# Fitting an antibody to the strands of a PadR regulator

The surface covered by this antibody Fv consisted of arginine-rich strands, the loop joining them and parts of the neighbouring helices. It belonged to a PadR family transcriptional regulator from Oscillospiraceae. All structures and binding effects described here were computed, and none was measured.

Target sequence: MSIKGSFKKGSLDMLVLALLTSGDKYGYEISQAIGERGSSVLRLPEGSLYPTLYRLEKDGHISSYRKQVGERRMRIYYHLEATGAEKLTELIEEYNAVNEAIQKILSGLGE

Starting antibody: VH: DVQLQESGPSLVKPSQTLSLTCSVTGDSVTDDIWSWIRKFPGNRLEYMGFVDEYGFIFYNPSLKSRISITRDTSKNQYYLDLNSVTTEDTATYYCANEGTGYWGQGTLVTVSA VL: DIVLTQSPATLSVTPGNSVSLSCRASQSIKKHLHWYQQKSHESPRLLIKYASTLASGIPSRFSGSGSGTDFTLSINSVETEDFGMYFCQQLSGWPLTFGGGTKLEIK

Predicted structure:
Amino acid sequence: MSIKGSFKKGSLDMLVLALLTSGDKYGYEISQAIGERGSSVLRLPEGSLYPTLYRLEKDGHISSYRKQVGERRMRIYYHLEATGAEKLTELIEEYNAVNEAIQKILSGLGE
Amino acid sequence: DVQLQESGPSLVKPSQTLSLTCSVTGDSVTDDIWSWIRKFPGNRLEYMGFVDEYGFIFYNPSLKSRISITRDTSKNQYYLDLNSVTTEDTATYYCANEGTGYWGQGTLVTVSA
Amino acid sequence: DIVLTQSPATLSVTPGNSVSLSCRASQSIKKHLHWYQQKSHESPRLLIKYASTLASGIPSRFSGSGSGTDFTLSINSVETEDFGMYFCQQLSGWPLTFGGGTKLEIK
């Protein structure tokens, strides 16, 4: 696994929760939003989104529901729960703390 | 018009794998939620699992260690494999499309020695 | 799992009379409930979506109502083709579950 792969896997919970702060989305929308906003650097590891959604729902951070879209289509939408919003805040704080520590170390390389 | 047709064996021996095919016409298996549902003797219905438009596959936890759902978009089909069957798996098996609420005609599968 | 309890188990009715079938959920499912009809030797047929929306092609004598935990399917002036099994299904929690059914039979 590459460094980018390991980092993406560790961050996927945060990214999914962040995307749901702007409203409920179905799985394809979440996948596309990560690809578009991540400028290809944060492209989803193949097969990683479903395990992430399943785990987040099992833990109560998101919920899912079926929504009729048009006359013939059903989509599964995901909704951010209150505990998920709290988890997102924690994840962002942890990410920023780790990133700051890494930047301090890296800035020492340039003197 | 969406049509669904189940196919597969009507008799399976205990401990074997039950394998069924759902053939879909009038719509694409990539465009909606496609499920497997079974009806036991005595009219009890069980939702077994589904594949969604993105290709996500979800299983009923009661079956998770035994069930596999897959699809073949080039044939416009999706499949059910149920491993290690017992006589308690005797049921009529249906495939269904959730967007339209259409079900196939159902296929009775009997598990017996 | 969310349990759906349908009552009565069997309902005998003379054609022309109206009936109501009950489905109760073990927790709130808001309006995420479908009703299905299954006649002898046929596949289930979707009647009502999301508690109250009539599915395409279903006669207007069928209607649904309710929200939360208590839901009702009503058939105004039952016709002979209406006899059979009726199932409710919740779409709120995973796994999706069905009620035990109500058999509508001729009195």

Antibody residues are marked HC (heavy chain) or LC (light chain), and unmarked residues belong to the target. Numbering is sequential along each chain. A script chose the mutations, and each candidate was built on and compared with the best design so far, called the template.

## The interface rim and the heavy-chain loops

The first candidate carried LC p.Ser92Ile/p.Trp94His in CDR-L3, where the serine had only grazed Ser64 and the tryptophan had only grazed Arg66. It was a better predicted binder and became the template. The isoleucine remained marginal, while the histidine formed hydrogen bonds to Glu57 and Ser64. A compact polar ring plausibly suited these polar partners, although neither mutation was tested alone.

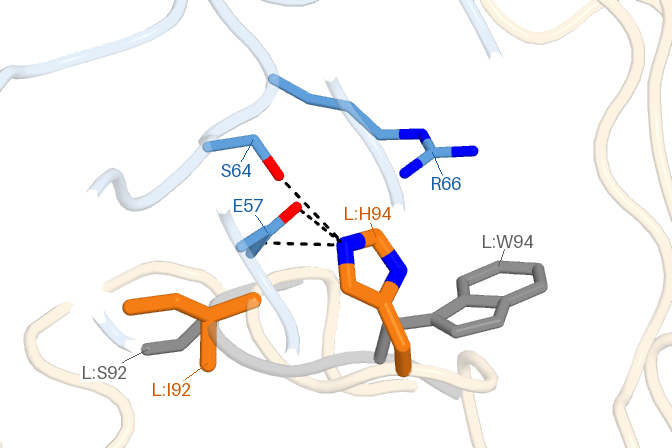
LC p.Ser92Ile/p.Trp94His is shown with old side chains in gray, new ones in orange, and target Glu57, Ser64 and Arg66 in blue. Only one of the repeated predictions is pictured each time, with dashes for its possible hydrogen bonds; the text follows the consensus of the predictions, so the two can differ.

In CDR-H2, HC p.Tyr54Thr removed a ring that lay against Tyr28 and Ser31 and hydrogen-bonded to the latter. Predicted binding was about the same, and the template was kept. Threonine rested on Gly27 and Tyr28 and made a main-chain hydrogen bond with Gly47, while HC Arg71 gained a salt bridge to Glu46. These contacts may have compensated for the ring.

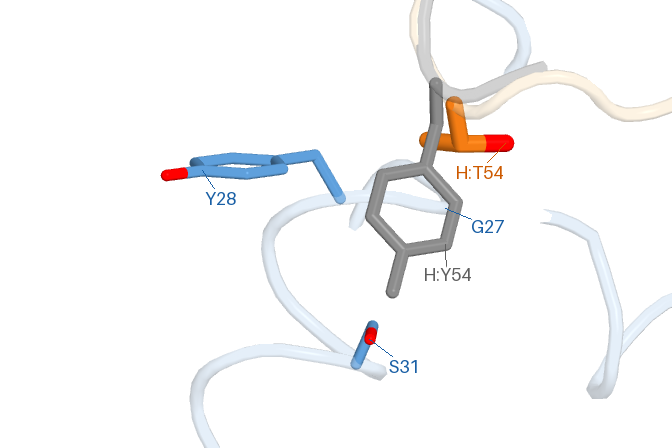
HC p.Tyr54Thr is shown with target Gly27, Tyr28 and Ser31.

HC p.Gly99Ser added a side chain to a CDR-H3 residue whose backbone hydrogen-bonded to Gln68. The result was a far poorer predicted binder. Serine bonded to the Arg72 backbone instead and pressed against Arg72, Arg73 and Met74, while HC Asp31, HC Glu53 and HC Thr100 each lost a contact. Even a small side chain apparently disturbed the fit against the target's loop.

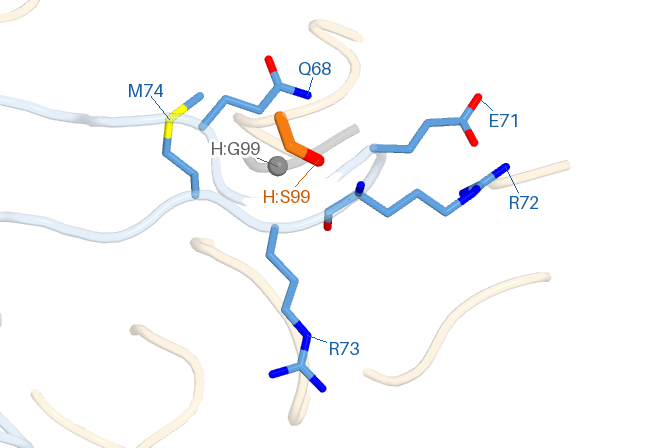
HC p.Gly99Ser appears beside target Gln68 and Glu71 through Met74.

The CDR-H1 tryptophan replaced in HC p.Trp34Tyr had no persistent contact with the target. This candidate proved a better predicted binder, and the mutation was carried forward. Tyrosine made no persistent contact either, but HC Asp32 gained a salt bridge to Arg73. The smaller ring may have acted indirectly, by adjusting how the loop sat.

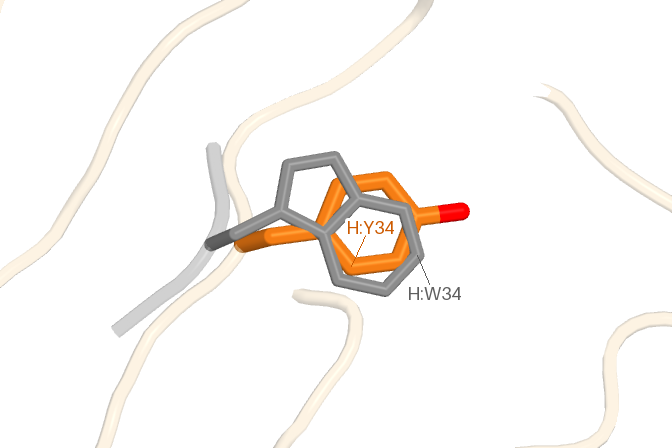
HC p.Trp34Tyr is shown with no target residue near enough to draw.

HC p.Asp52Asn neutralized a CDR-H2 aspartate that lacked a steady target partner. It was neither a better nor a poorer predicted binder and was set aside. Asparagine brushed Ile76, and HC Tyr54 reached Gly27, but the charge at this position seemed to matter little.

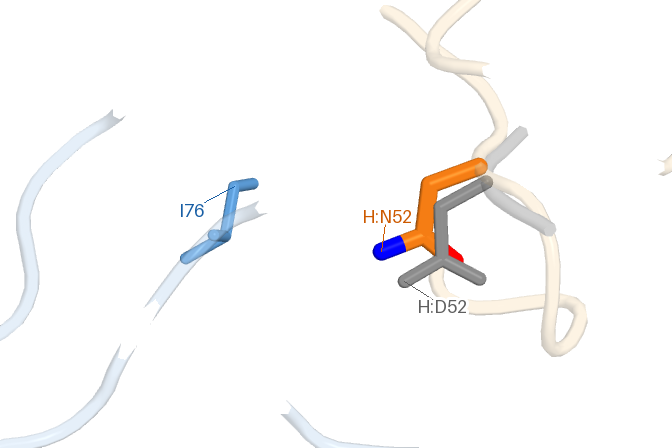
HC p.Asp52Asn is drawn with target Ile76.

## Target Arg66 and the neighbouring arginines

LC p.Leu96Asp put an acid in place of a CDR-L3 leucine that lay against Arg66. This made a poorer predicted binder, even though the aspartate formed a salt bridge with that arginine. The new pairing probably failed to repay the loss of nonpolar packing and the cost of stripping water from a carboxylate, especially as HC Glu98 already supplied a countercharge.

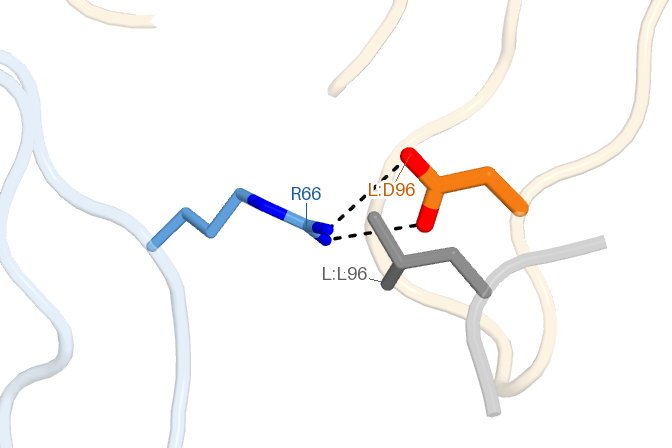
LC p.Leu96Asp is drawn with target Arg66.

HC p.Tyr54Leu/p.Glu98Gln changed both the tyrosine lying on Tyr28 and Ser31 and the CDR-H3 glutamate that paired with Arg66 and touched Met74. The candidate was a poorer predicted binder. Leucine settled on Gly27 and Tyr28, and glutamine kept Met74 but offered Arg66 only a hydrogen bond. The links from HC Tyr47 to Arg66 and, by salt bridge, from HC Asp32 to Arg73 also disappeared. Since threonine had been tolerated in place of the ring, the lost charge was the likelier cause, though it was not isolated.

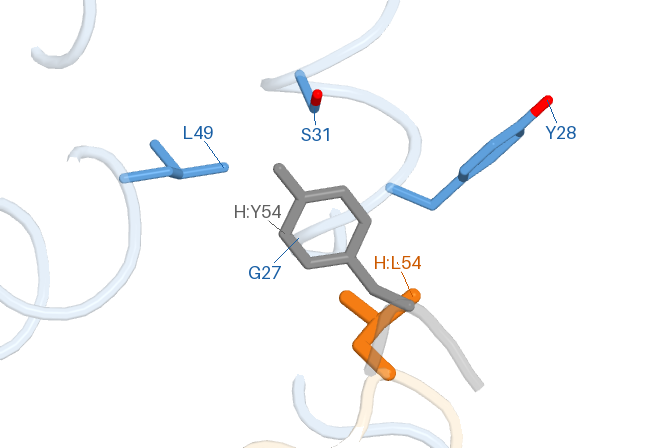
HC p.Tyr54Leu appears with target Gly27, Tyr28, Ser31 and Leu49.

Another leucine against Arg66 was enlarged by LC p.Leu91Tyr. Predicted binding hardly moved, so the template stood. Tyrosine preserved the packing, while HC Glu53 traded its Arg75 salt bridge for contacts with Tyr28, and LC His32 and LC Tyr50 each lost a strand contact. Gains and losses appeared to cancel.

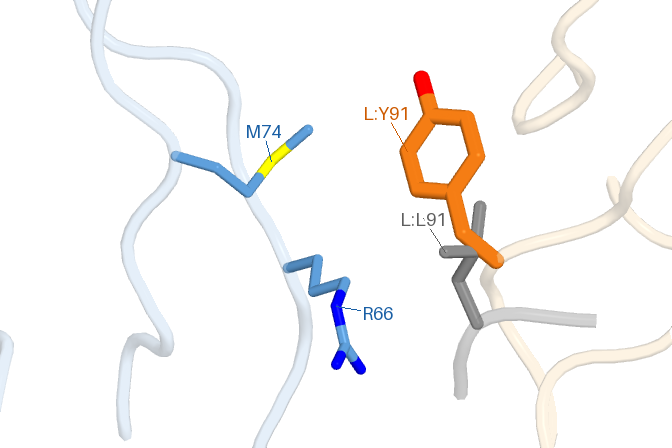
LC p.Leu91Tyr is shown beside target Arg66 and Met74.

HC p.Asp32Glu lengthened a CDR-H1 acid that lay against Arg73, formed a salt bridge with it and hydrogen-bonded to the Met74 backbone. An equivalent predicted binder resulted, and it was not adopted. Glutamate kept the backbone bond and moved its salt bridge to Arg75. With several arginines nearby, either length of acid could apparently find a partner.

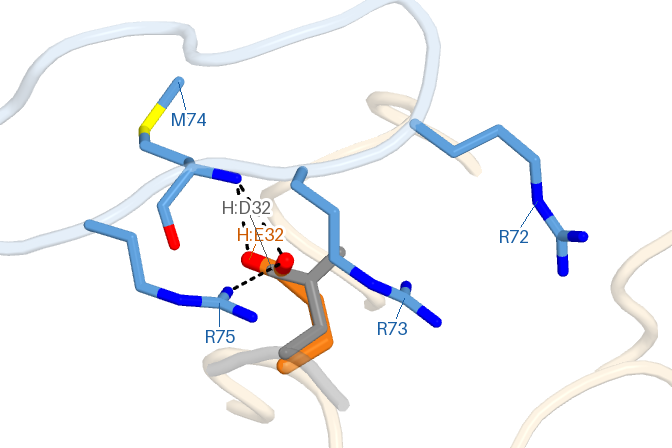
HC p.Asp32Glu is shown with target Arg72 through Arg75.

LC p.Leu96Tyr returned to a leucine flanking Arg66, this time introducing an aromatic ring. It gave a poorer predicted binder. Tyrosine both touched and hydrogen-bonded to Arg66, but HC Gly99 lost its bond to Gln68, and HC Glu98 and LC Tyr50 came away from Met74. The extra bulk probably displaced neighbouring contacts.

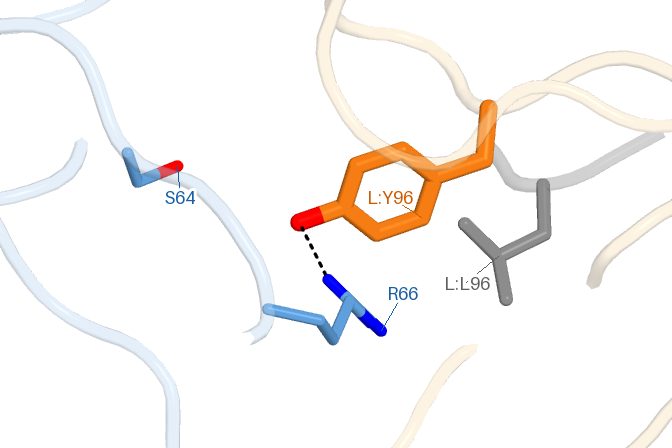
LC p.Leu96Tyr appears with target Ser64 and Arg66.

The next candidate combined HC p.Asp32Glu/LC p.Tyr50Arg. The aspartate had engaged Arg73 and Met74, and the CDR-L2 tyrosine had bonded to the Arg66 backbone and leaned on Met74. Together the mutations made a poorer predicted binder. Glutamate again paired with Arg75, whereas the new arginine scarcely reached Arg66. Because the HC mutation alone had been neutral, the LC change was implicated, perhaps for replacing a well-seated ring with positive charge beside a basic surface.

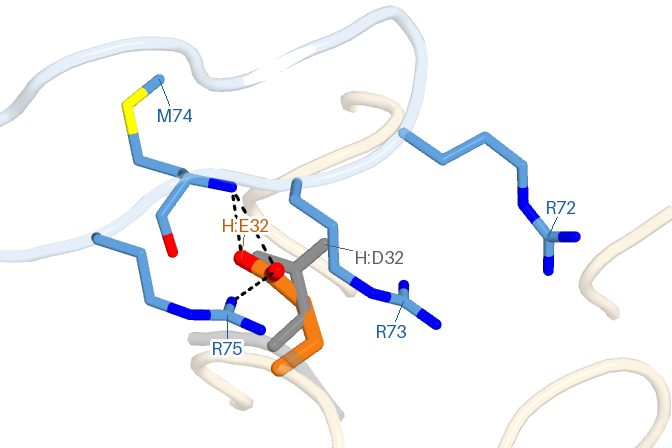
HC p.Asp32Glu is drawn beside target Arg72, Arg73, Met74 and Arg75.

HC p.Tyr54Phe/p.Glu98Thr removed the hydroxyl from the ring on Tyr28 and Ser31 and replaced the glutamate that met Arg66 and Met74. This was a far poorer predicted binder. No reliable placement on the target emerged, so its contacts could not be read. Loss of the Arg66 salt bridge would fit the earlier glutamine candidate, but neither mutation could be blamed alone.

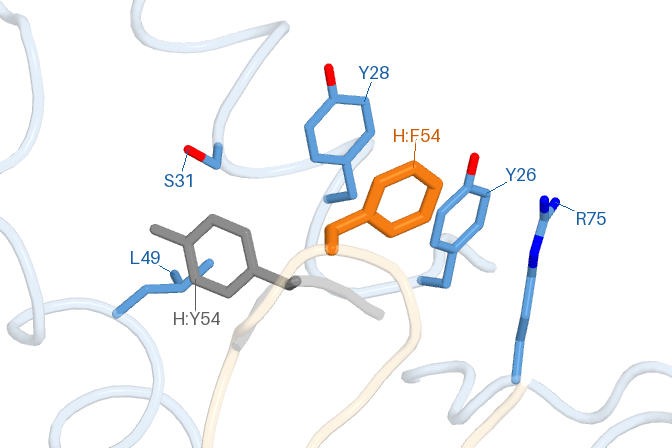
HC p.Tyr54Phe is shown with target residues including Tyr28, Ser31 and Leu49.

## The target backbone from Ser64 to Gln68

HC p.Gly99Leu placed a branched nonpolar side chain on the glycine bonded to Gln68. A far poorer predicted binder emerged. Leucine contacted Gln68, Arg72 and Met74, but HC Asp27 lost its salt bridge to Arg73, and HC Asp31 lost its backbone bonds to Arg73 and Arg75. Serine had also done badly, suggesting a need for glycine's small size or backbone freedom.

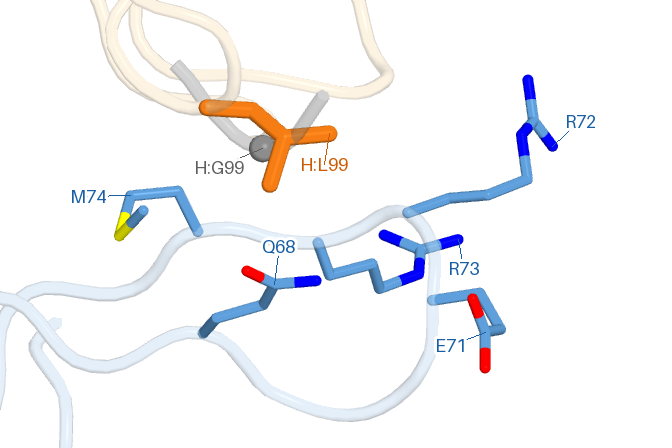
HC p.Gly99Leu appears with target Gln68 and Glu71 through Met74.

In CDR-L1, LC p.His32Arg replaced a histidine resting on Tyr65. The candidate was a poorer predicted binder than the template. Arginine kept that contact and bonded to the Arg66 backbone, while LC Tyr50 lost its own bond there. The exchange may have brought little except more positive charge near a basic strand.

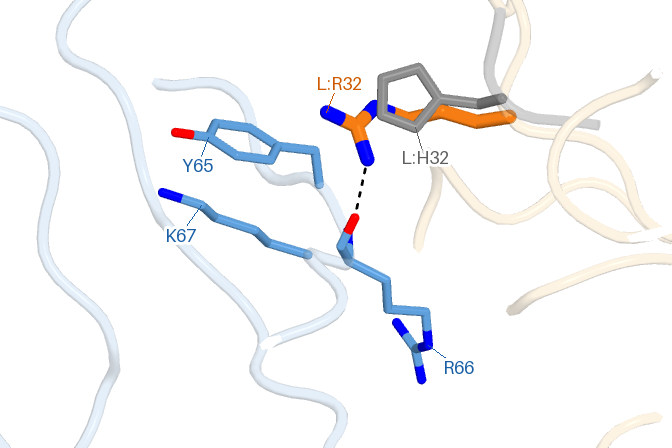
LC p.His32Arg is drawn with target Tyr65, Arg66 and Lys67.

LC p.Pro95Leu altered a CDR-L3 proline with no lasting target contact. It yielded a better predicted binder, which became the template. Leucine also stayed clear of the target, but LC Leu91 and LC Gly93 formed main-chain hydrogen bonds with the backbones of Arg66 and Ser64, respectively. Some side-chain contacts were given up, including the bond from LC His94 to Ser64. Removing proline's constraint probably let the loop align with the strand.

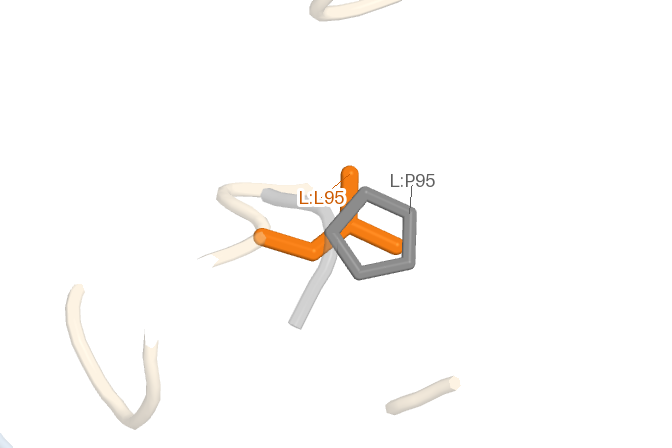
LC p.Pro95Leu is shown without target residues, none being close enough.

## The heavy-chain face near Tyr50 and Ile76

HC p.Asp52Asn/p.Ile57Thr changed an aspartate with no steady partner and an isoleucine that skimmed target Tyr50. Predicted binding was essentially unchanged, and the template was retained. Neither new residue held a target contact, consistent with both positions being peripheral.

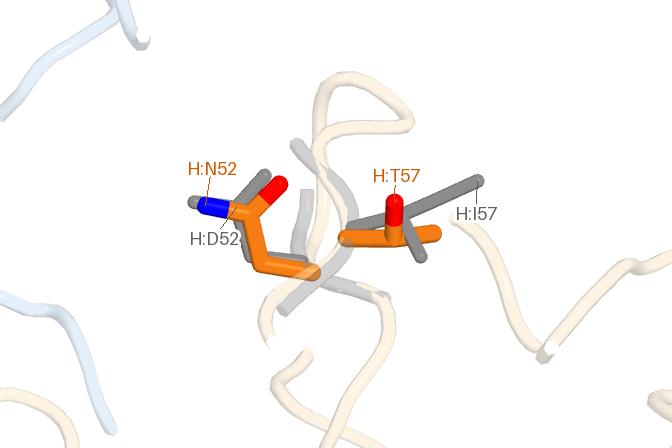
HC p.Asp52Asn/p.Ile57Thr is shown with no target residue within drawing range.

HC p.Ile33Asp introduced an acid where isoleucine had nestled against Met74, Arg75 and Ile76. The mutation produced a far poorer predicted binder. Aspartate made only glancing contact with Met74, HC Asp32 lost its salt bridge to Arg73, and HC Tyr47 lost its bond to Arg66. Despite the surrounding positive charge, this patch seemed to require a nonpolar partner.

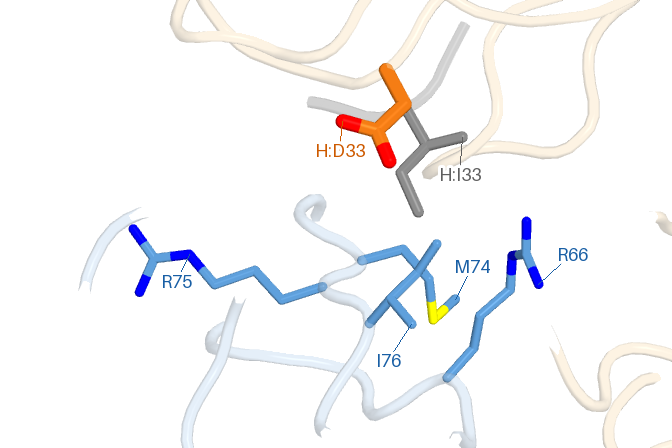
HC p.Ile33Asp appears with target Arg66, Met74, Arg75 and Ile76.

## The interface as a whole

The best design combined HC p.Trp34Tyr with LC p.Ser92Ile/p.Trp94His/p.Pro95Leu. It was a far better predicted binder than the starting antibody, although its interface was modelled with only moderate confidence.

Final antibody: VH: DVQLQESGPSLVKPSQTLSLTCSVTGDSVTDDIYSWIRKFPGNRLEYMGFVDEYGFIFYNPSLKSRISITRDTSKNQYYLDLNSVTTEDTATYYCANEGTGYWGQGTLVTVSA VL: DIVLTQSPATLSVTPGNSVSLSCRASQSIKKHLHWYQQKSHESPRLLIKYASTLASGIPSRFSGSGSGTDFTLSINSVETEDFGMYFCQQLIGHLLTFGGGTKLEIK

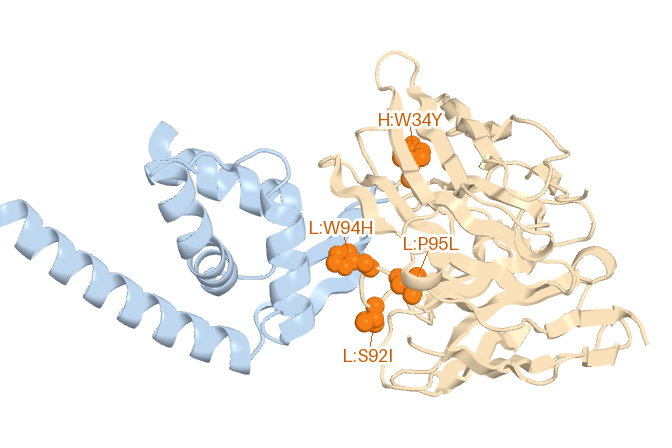
The final complex is shown with the target in pale blue, the antibody in pale orange and the mutated side chains as orange spheres.

The predictions favored a binder that enclosed Arg66 with an acid at HC 98 and a medium-sized nonpolar side chain at LC 96. They also favored isoleucine at HC 33 against Met74 through Ile76, and glycine at HC 99 beside the target's loop. Acids in CDR-H1 met Arg73, while LC Tyr50 and LC His32 lined the strand around Arg66. CDR-L3 did best without proline at LC 95, with its backbone bonded to that strand and LC His94 reaching Glu57 and Tyr78. Tyrosine was preferred to tryptophan behind the interface at HC 34, and HC 52, HC 54, HC 57 and LC 91 tolerated some change.

The predictions disfavored side chains at HC 99, acids in place of the nonpolar contacts at HC 33 and LC 96, extra bulk at LC 96, arginine at LC 32 or LC 50, and probably loss of the charge at HC 98. A new salt bridge or hydrogen bond was no assurance of better predicted binding when it cost existing packing or disturbed neighbouring loops.